# Design review: a minibinder against a Nitrobacteraceae response regulator domain

The target was a response regulatory domain-containing protein from Nitrobacteraceae, and the sequence used may represent just one domain of it.

Target sequence: MLGYAGAYVSNLSKHRDVILIVEDDFLIRMNATDMVRQMGLDVLEAADADEAVKLLESVPEITVVFTDIQMPGSMDGLRLAEVIRHRWPPVLLLITSGQLSPAADDIPPGARFIAKPYFSAQLHDQLEMLAGGRA

Starting minibinder, 78 residues: MDELAYLFRRFLSAPKNSAEQRRAYRELRRLAEKYVKKSSERRALFEALFNELIQAKVDGDDEKARKVVRRIKRLLRQ

The two are predicted to dock like this:
């Protein structure tokens, strides 16, 4: 399979995109952050939905949110995704889970899903497909 | 050398979401870079195995974590 970002043209760019990773586990968050940085993209981190909302409120450059479903705190990742869809409609959503694929109708329209465990190539492909849909 | 084995033992034993876990993660990645920097194929294999290790730790699967560590150590000793 050809990697679009590794071959010719990417739908993502450092100039255009900031990726917000929302994940409560240090290892998963650090690993995902490293994967995104290795793609040449800017990344911000949040350990829960409340931190994610604060960043979205203060950093208008965030164009993609990559969130885990299972998170402790005031809301889980599916609820966070709904909040983002309503408050920041242009923001693109990638959702991940290790235990259970969410029912299709639980995922906001236009969001994409990647199952845990994921590897750098899979994450890159999902992010490229997600960004490719924004016309 | 035994530095790699020591770092993996620290990584495997570090409390979840602790400063020690963050340090062990960063030190392991720093040390592994020395072994994979000249080969894109070795780097790709290391990244795949390291991701498996991360997931095994997250899942609490100690036996799988130890098996993956053995595979990483074998890769890096080459």
């Amino acid at each position: 399979m050809l990697g679009y970002a590794g071959a010719y043209v990417s739908n993502l760019s450092k100039h255009r995109d900031v990726i917000l990773i929302v994940e409560d586990d240090f290892l998963i968050r650090m690993n995902a952050t490293d994967m995104v940085r290795q793609m040449g993209l800017d990344v911000l981190e949040a350990a829960d939905a409340d931190e994610a909302v604060k960043l979205l409120e203060s950093v208008p450059e965030i164009t993609v949110v990559f969130t885990d479903i299972q998170m402790p705190g005031s809301m889980d990742g599916l609820r966070l995704a709904e909040v983002i869809r309503h408050r920041w409609p242009p923001v693109l959503l990638l959702i991940t889970s290790g235990q259970l694929s969410p029912a299709a109708d639980d995922i906001p329209p236009g969001a994409r899903f990647i199952a845990k465990p994921y590897f750098s190539a899979q994450l890159h492909d999902q992010l490229e497909m997600l960004a490719g849909g924004r016309a | 050398m035994d530095e790699l084995a020591y770092l993996f033992r620290r990584f495997l034993s570090a409390p979840k979401n602790s400063a020690e876990q963050r340090r062990a993660y960063r030190e392991l990645r720093r040390l592994a870079e020395k072994y994979v920097k000249k080969s894109s194929e070795r780097r790709a294999l290391f990244e795949a195995l390291f991701n498996e290790l991360i997931q095994a730790k997250v899942d609490g699967d100690d036996e799988k974590a130890r098996k993956v560590v053995r595979r990483i150590k074998r890769l890096l000793r080459q």

The target's site centred on a helix bearing the hydrophobic F26, L27, I28 and M30 and the polar N31. Loops supplied the acidic pair D24 and D25 and the stretch K116, P117, Y118 and F119.

All structures and outcomes were computed, with each effect judged from the predicted interface and nothing measured in a laboratory. Each variant was made from, and compared with, the best design so far, called the current lead.

## Variant 1

K16→R, in a binder loop, gave a better predicted binder. The lysine had only grazed target D25, whereas the arginine rested against it and formed salt bridges with both D24 and D25. Its broad guanidinium group probably suited the neighbouring carboxylates better than lysine's single amine.

Nearby, target F26 gained packing from binder Q21 and Y25 and lost it from N17, while binder R22 lost its contact with target M30 and its proximity to the like-charged R29. The edit was carried forward.

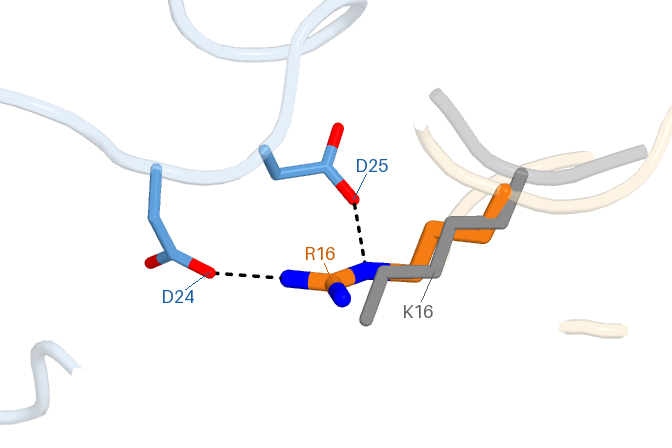
K16→R beside target D24 and D25, with the old side chain gray, the new one orange and target residues blue. These views use one predicted model apiece and draw its polar contacts as dashes; the text counts only contacts that most of the models share.

## Variant 2

Q21→Y + R26→F, both in binder helix 2, made a better predicted binder. Binder Q21 had lain against target F26 and L27; the tyrosine kept L27 and both packed against and hydrogen-bonded to D25. Binder R26 had scarcely reached target F26, while the phenylalanine settled against that ring and target M30.

Binder Q55 and V58 picked up target K116 and D25, respectively, although binder Y25 lost target F26, M30 and a hydrogen bond to D34. Aromatic rings plausibly suited this hydrophobic patch, but neither edit was tested alone. Both joined the current lead.

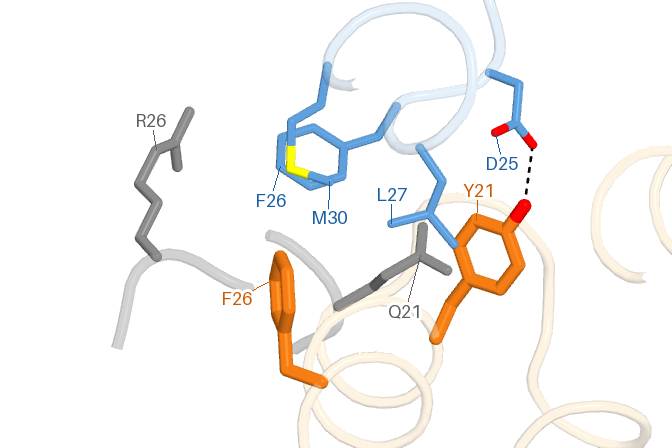
Q21→Y + R26→F with target D25, F26, L27 and M30.

## Variant 3

R22→A + I54→V, in binder helices 2 and 3, produced a far poorer predicted binder. Binder R22 had covered target F26, and I54 had touched target L27 and I28. The variant could not be placed reliably, so its contacts were unknown. Both edits shortened side chains facing hydrophobic surface, suggesting lost packing, and the pair was dropped.

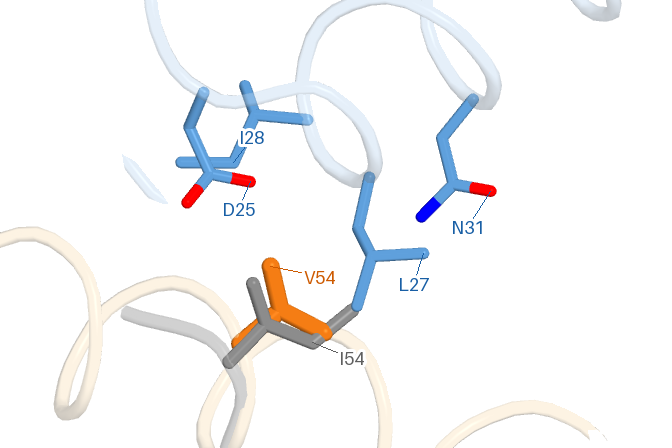
I54→V overlaid on the current lead's pose, near target D25, L27, I28 and N31.

## Variant 4

With V58→L in helix 3, the design was a much poorer predicted binder. Valine had packed against target D25, but the larger leucine only brushed D25 and I28. Binder R16 also lost its salt bridge to target D25, and binder Q55 moved from target K116 to G98. Leucine's shape may have unsettled the surrounding fit, and valine stayed.

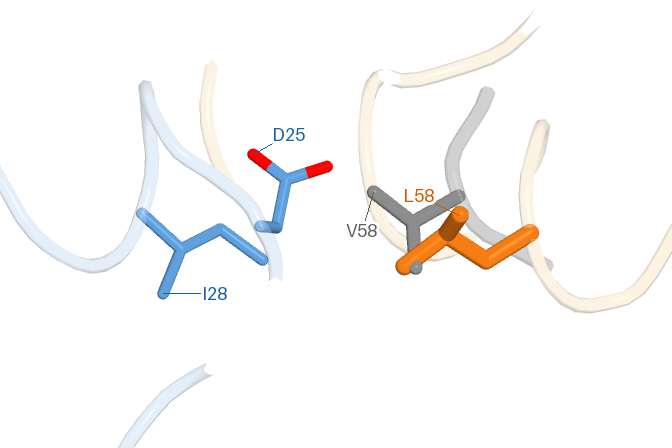
V58→L beside target D25 and I28.

## Variant 5

R22→K + Y25→L, in helix 2, yielded a far poorer predicted binder. Binder R22 and Y25 had rested on target F26 and L27, respectively, and no dependable arrangement emerged for their replacements. Preserving positive charge at one position and hydrophobicity at the other was apparently insufficient. Neither edit was kept.

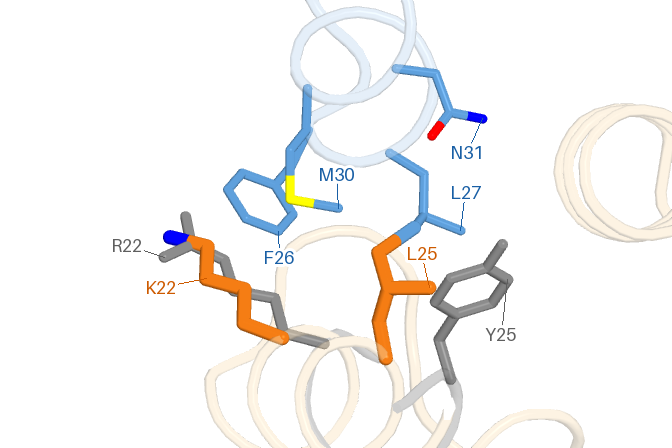
R22→K + Y25→L with target F26, L27, M30 and N31.

## Variant 6

N17→Q + R22→E, in the loop and helix 2, made a much poorer predicted binder and was set aside. Binder N17 had hydrogen-bonded to the backbone of target D24 and F26. The longer glutamine kept the D24 bond and added another to that residue, but lost the F26 bond. Binder E22 still packed against target F26. The missing backbone bond or the new negative charge near an acidic loop could have been responsible.

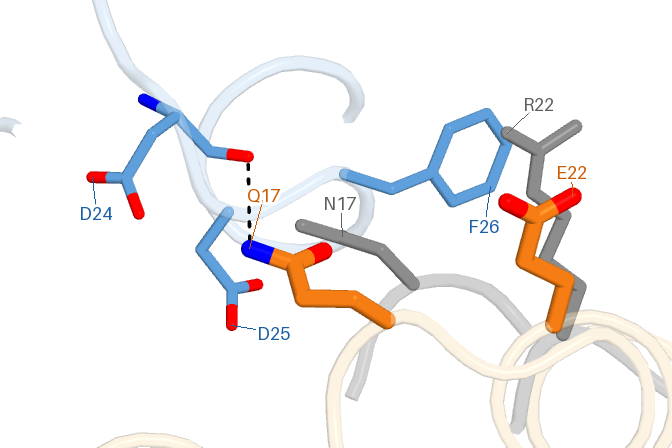
N17→Q + R22→E with target D24, D25 and F26.

## Variant 7

R22→L + N51→W, in helices 2 and 3, gave a comparable predicted binder. Leucine preserved arginine's contact with target F26 and added L27. Tryptophan exchanged asparagine's hydrogen bond to target N31 for packing across I28 and K116 through F119. The wider coverage brought no net gain, for reasons the contacts did not reveal, and the current lead stood.

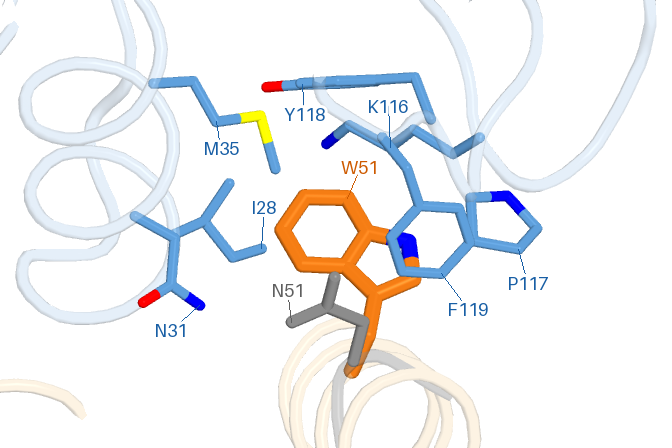
N51→W with target I28, N31, M35 and K116 through F119.

## Variant 8

R22→V + F26→Y, in binder helix 2, resulted in a far poorer predicted binder. Both original residues had touched target F26, and binder F26 had also met target M30. The variant's placement was too uncertain to interpret. Valine's low helix propensity or a hydroxyl against hydrophobic surface might have hurt, and both edits were discarded.

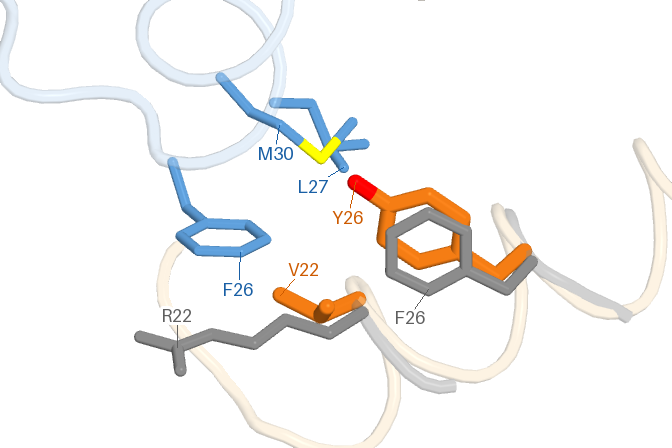
R22→V + F26→Y overlaid on the current lead's pose, with target F26, L27 and M30.

## Variant 9

I54→V alone, in helix 3, left an about equally good predicted binder. Valine reached target L27 and I28 just as isoleucine had, so the extra carbon seemed dispensable. This pointed to R22→A, alone or in combination, as the source of the loss in variant 3. The current lead retained isoleucine.

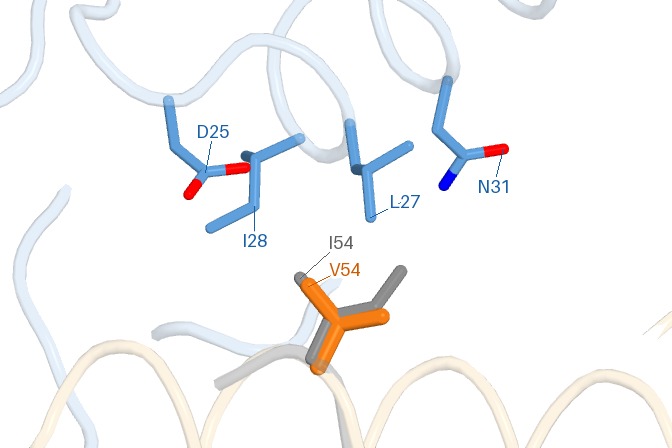
I54→V with target D25, L27, I28 and N31.

## Variant 10

F11→M + Y25→F, in helices 1 and 2, produced a much poorer predicted binder. Both original rings had packed against target L27, and the variant found no trustworthy position on the target. Either the ring at binder position 11 or the hydroxyl at 25 may have mattered. Neither edit was adopted.

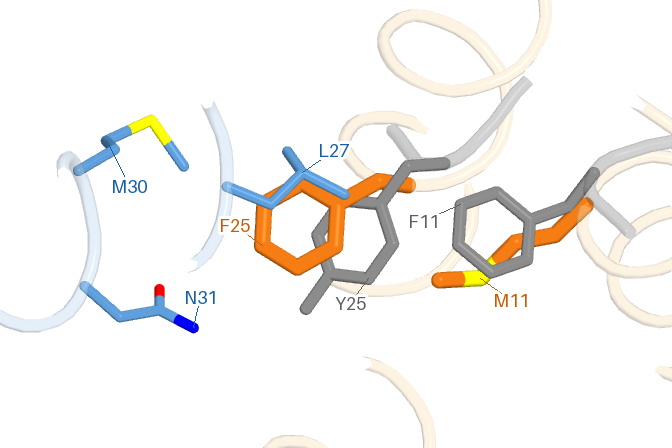
F11→M + Y25→F with target L27, M30 and N31.

## Variant 11

The variant F11→W + I54→A, in helices 1 and 3, was a far poorer predicted binder and was dropped. Binder F11 and I54 had shared target L27, with I54 also touching I28. The new complex was not modelled with confidence, so crowding by tryptophan and a cavity left by alanine remained only possible explanations.

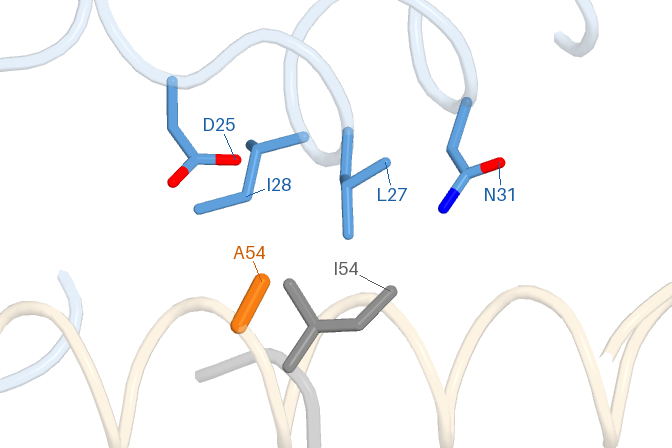
I54→A with target D25, L27, I28 and N31.

## Variant 12

Y21→W + Y25→E, in helix 2, gave a much poorer predicted binder. Both tyrosines had contacted target L27, and Y21 had hydrogen-bonded to target D25. No reliable new contacts could be read. Losing the hydroxyl at binder position 21 or setting a carboxylate beside target L27 could each have been costly. The tyrosines stayed.

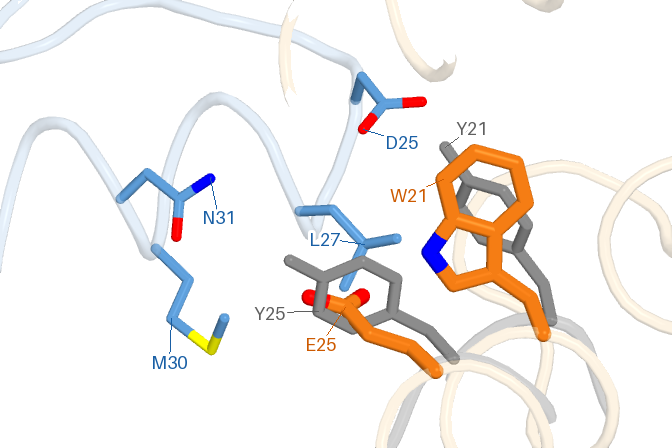
Y21→W + Y25→E overlaid on the current lead's pose, with target D25, L27, M30 and N31.

## Variant 13

N51→L + Q55→F, in helix 3, yielded a better predicted binder. Leucine replaced the hydrogen bond to target N31 with packing against N31 and F119. Where glutamine had met only target K116, phenylalanine spanned I28, K116, P117 and Y118. Binder E52 gained target F119, while binder I54 lost target I28.

Nonpolar side chains probably suited this loop's proline and aromatic rings, although the two contributions were not separated. Both edits were carried forward.

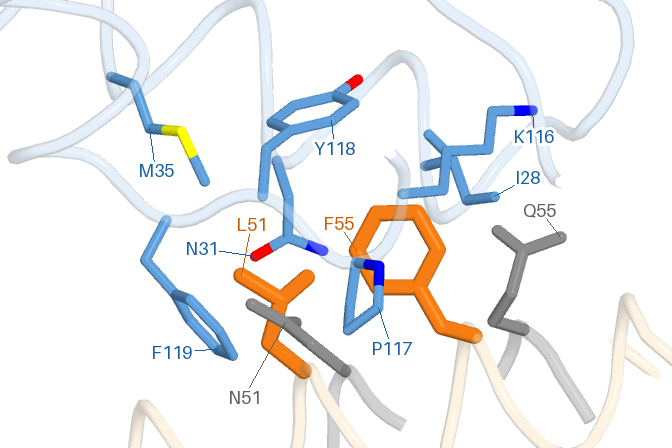
N51→L + Q55→F with target I28, N31, M35 and K116 through F119.

## Variant 14

With A48→E + E52→M in helix 3, the design was a similar predicted binder. Glutamate at 48 lay against target F119, which alanine had hardly reached, and methionine at 52 maintained the existing contact with that ring. Further coverage of F119 seemed to offer little, and the current lead was unchanged.

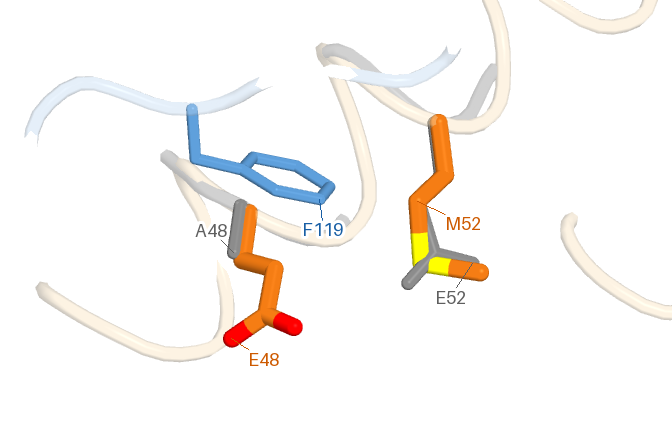
A48→E + E52→M beside target F119.

## Variant 15

N17→I + L51→V, in the loop and helix 3, made a far poorer predicted binder. Isoleucine, lacking asparagine's amide, lost the hydrogen bonds to the backbone of target D24 and F26 and made no lasting contact. Binder R16 also lost its salt bridge to target D24. Valine kept target F119 but no longer reached N31. Disruption of the binder loop was a plausible cause, though the valine could have contributed. Neither edit was kept.

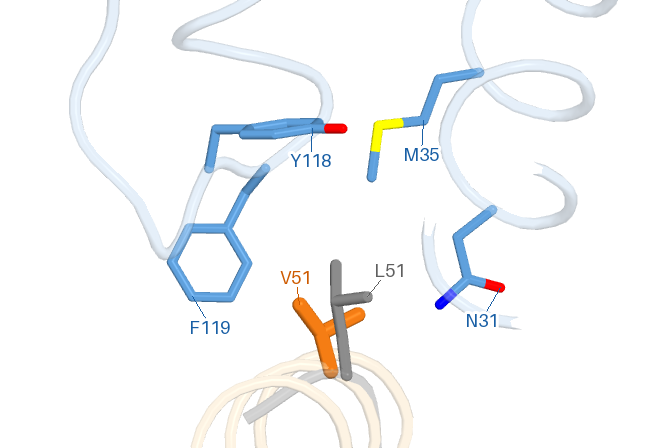
L51→V with target N31, M35, Y118 and F119.

## Variant 16

R71→Q + R74→E, in helix 4, gave neither a better nor a poorer predicted binder. These positions had no persistent target contact before or after, which probably explained why the change in charge mattered so little. The edits were not adopted.

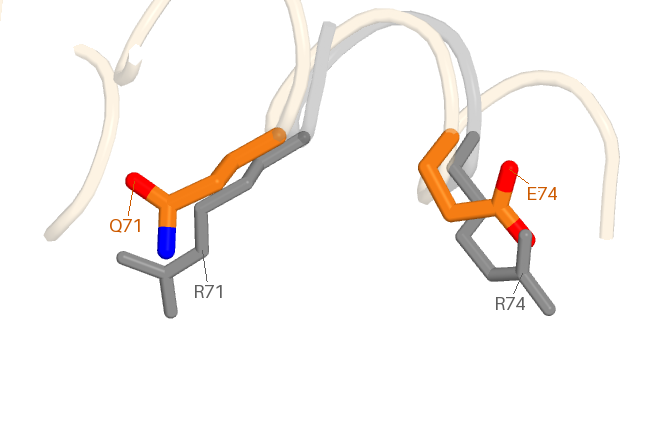
R71→Q + R74→E, with no target residue near enough to draw.

## Variant 17

Y6→R + A48→E, in helices 1 and 3, produced a roughly equivalent predicted binder. Neither residue at binder position 6 engaged the target steadily. Glutamate at 48 again turned a marginal contact with target F119 into packing without evident benefit, and the current lead stood.

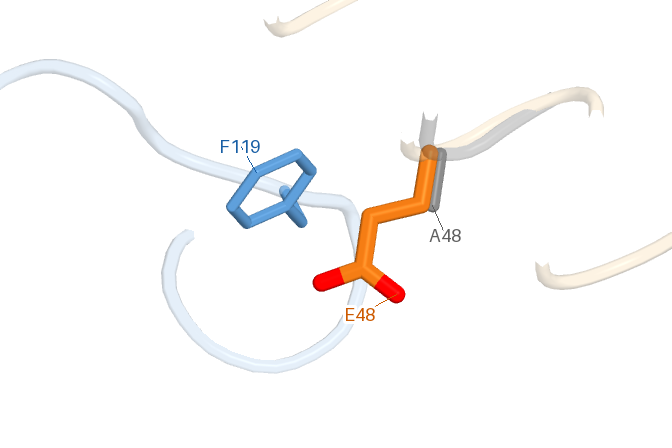
A48→E beside target F119.

## The final design

The best design was variant 13, carrying K16→R + Q21→Y + R26→F + N51→L + Q55→F. It was a far better predicted binder than the start, with a confidently modelled interface.

Final sequence: MDELAYLFRRFLSAPRNSAEYRRAYFELRRLAEKYVKKSSERRALFEALFLELIFAKVDGDDEKARKVVRRIKRLLRQ

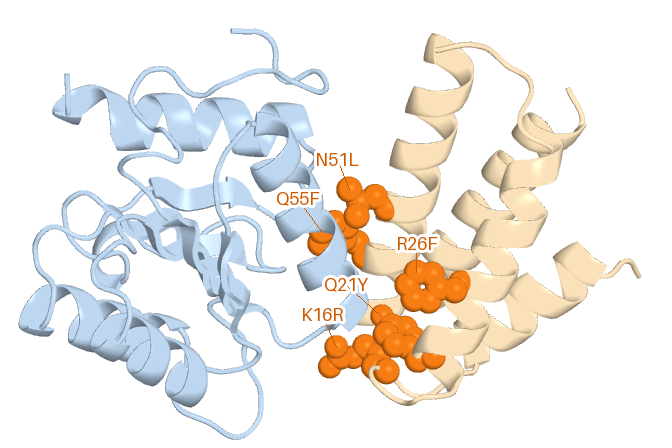
The final complex, with the target pale blue, the binder pale orange and side chains that differ from the start as orange spheres.

## What this target wants

At the target's acidic D24 and D25, the predictions favored a polar network: binder R16 for salt bridges, N17 for backbone hydrogen bonds and Y21 for a hydrogen bond alongside its packing. On the target helix they favored hydrophobic cover, with binder F11, Y21, Y25 and I54 around target L27, binder R22 and F26 on target F26, and binder V58 against target D25 and I28. Toward the target's K116 to F119 loop, they favored binder L51 and F55 together over the original amides.

The predictions argued against leucine at binder position 58. Every variant altering F11, N17 or Y25, or replacing the new rings at 21 and 26, also fell sharply, although each carried two edits. Replacing R22 was tolerated only with leucine, tested alongside N51→W. Valine at 54 and the edits tried at 6, 48, 52, 71 and 74 left predicted binding about the same.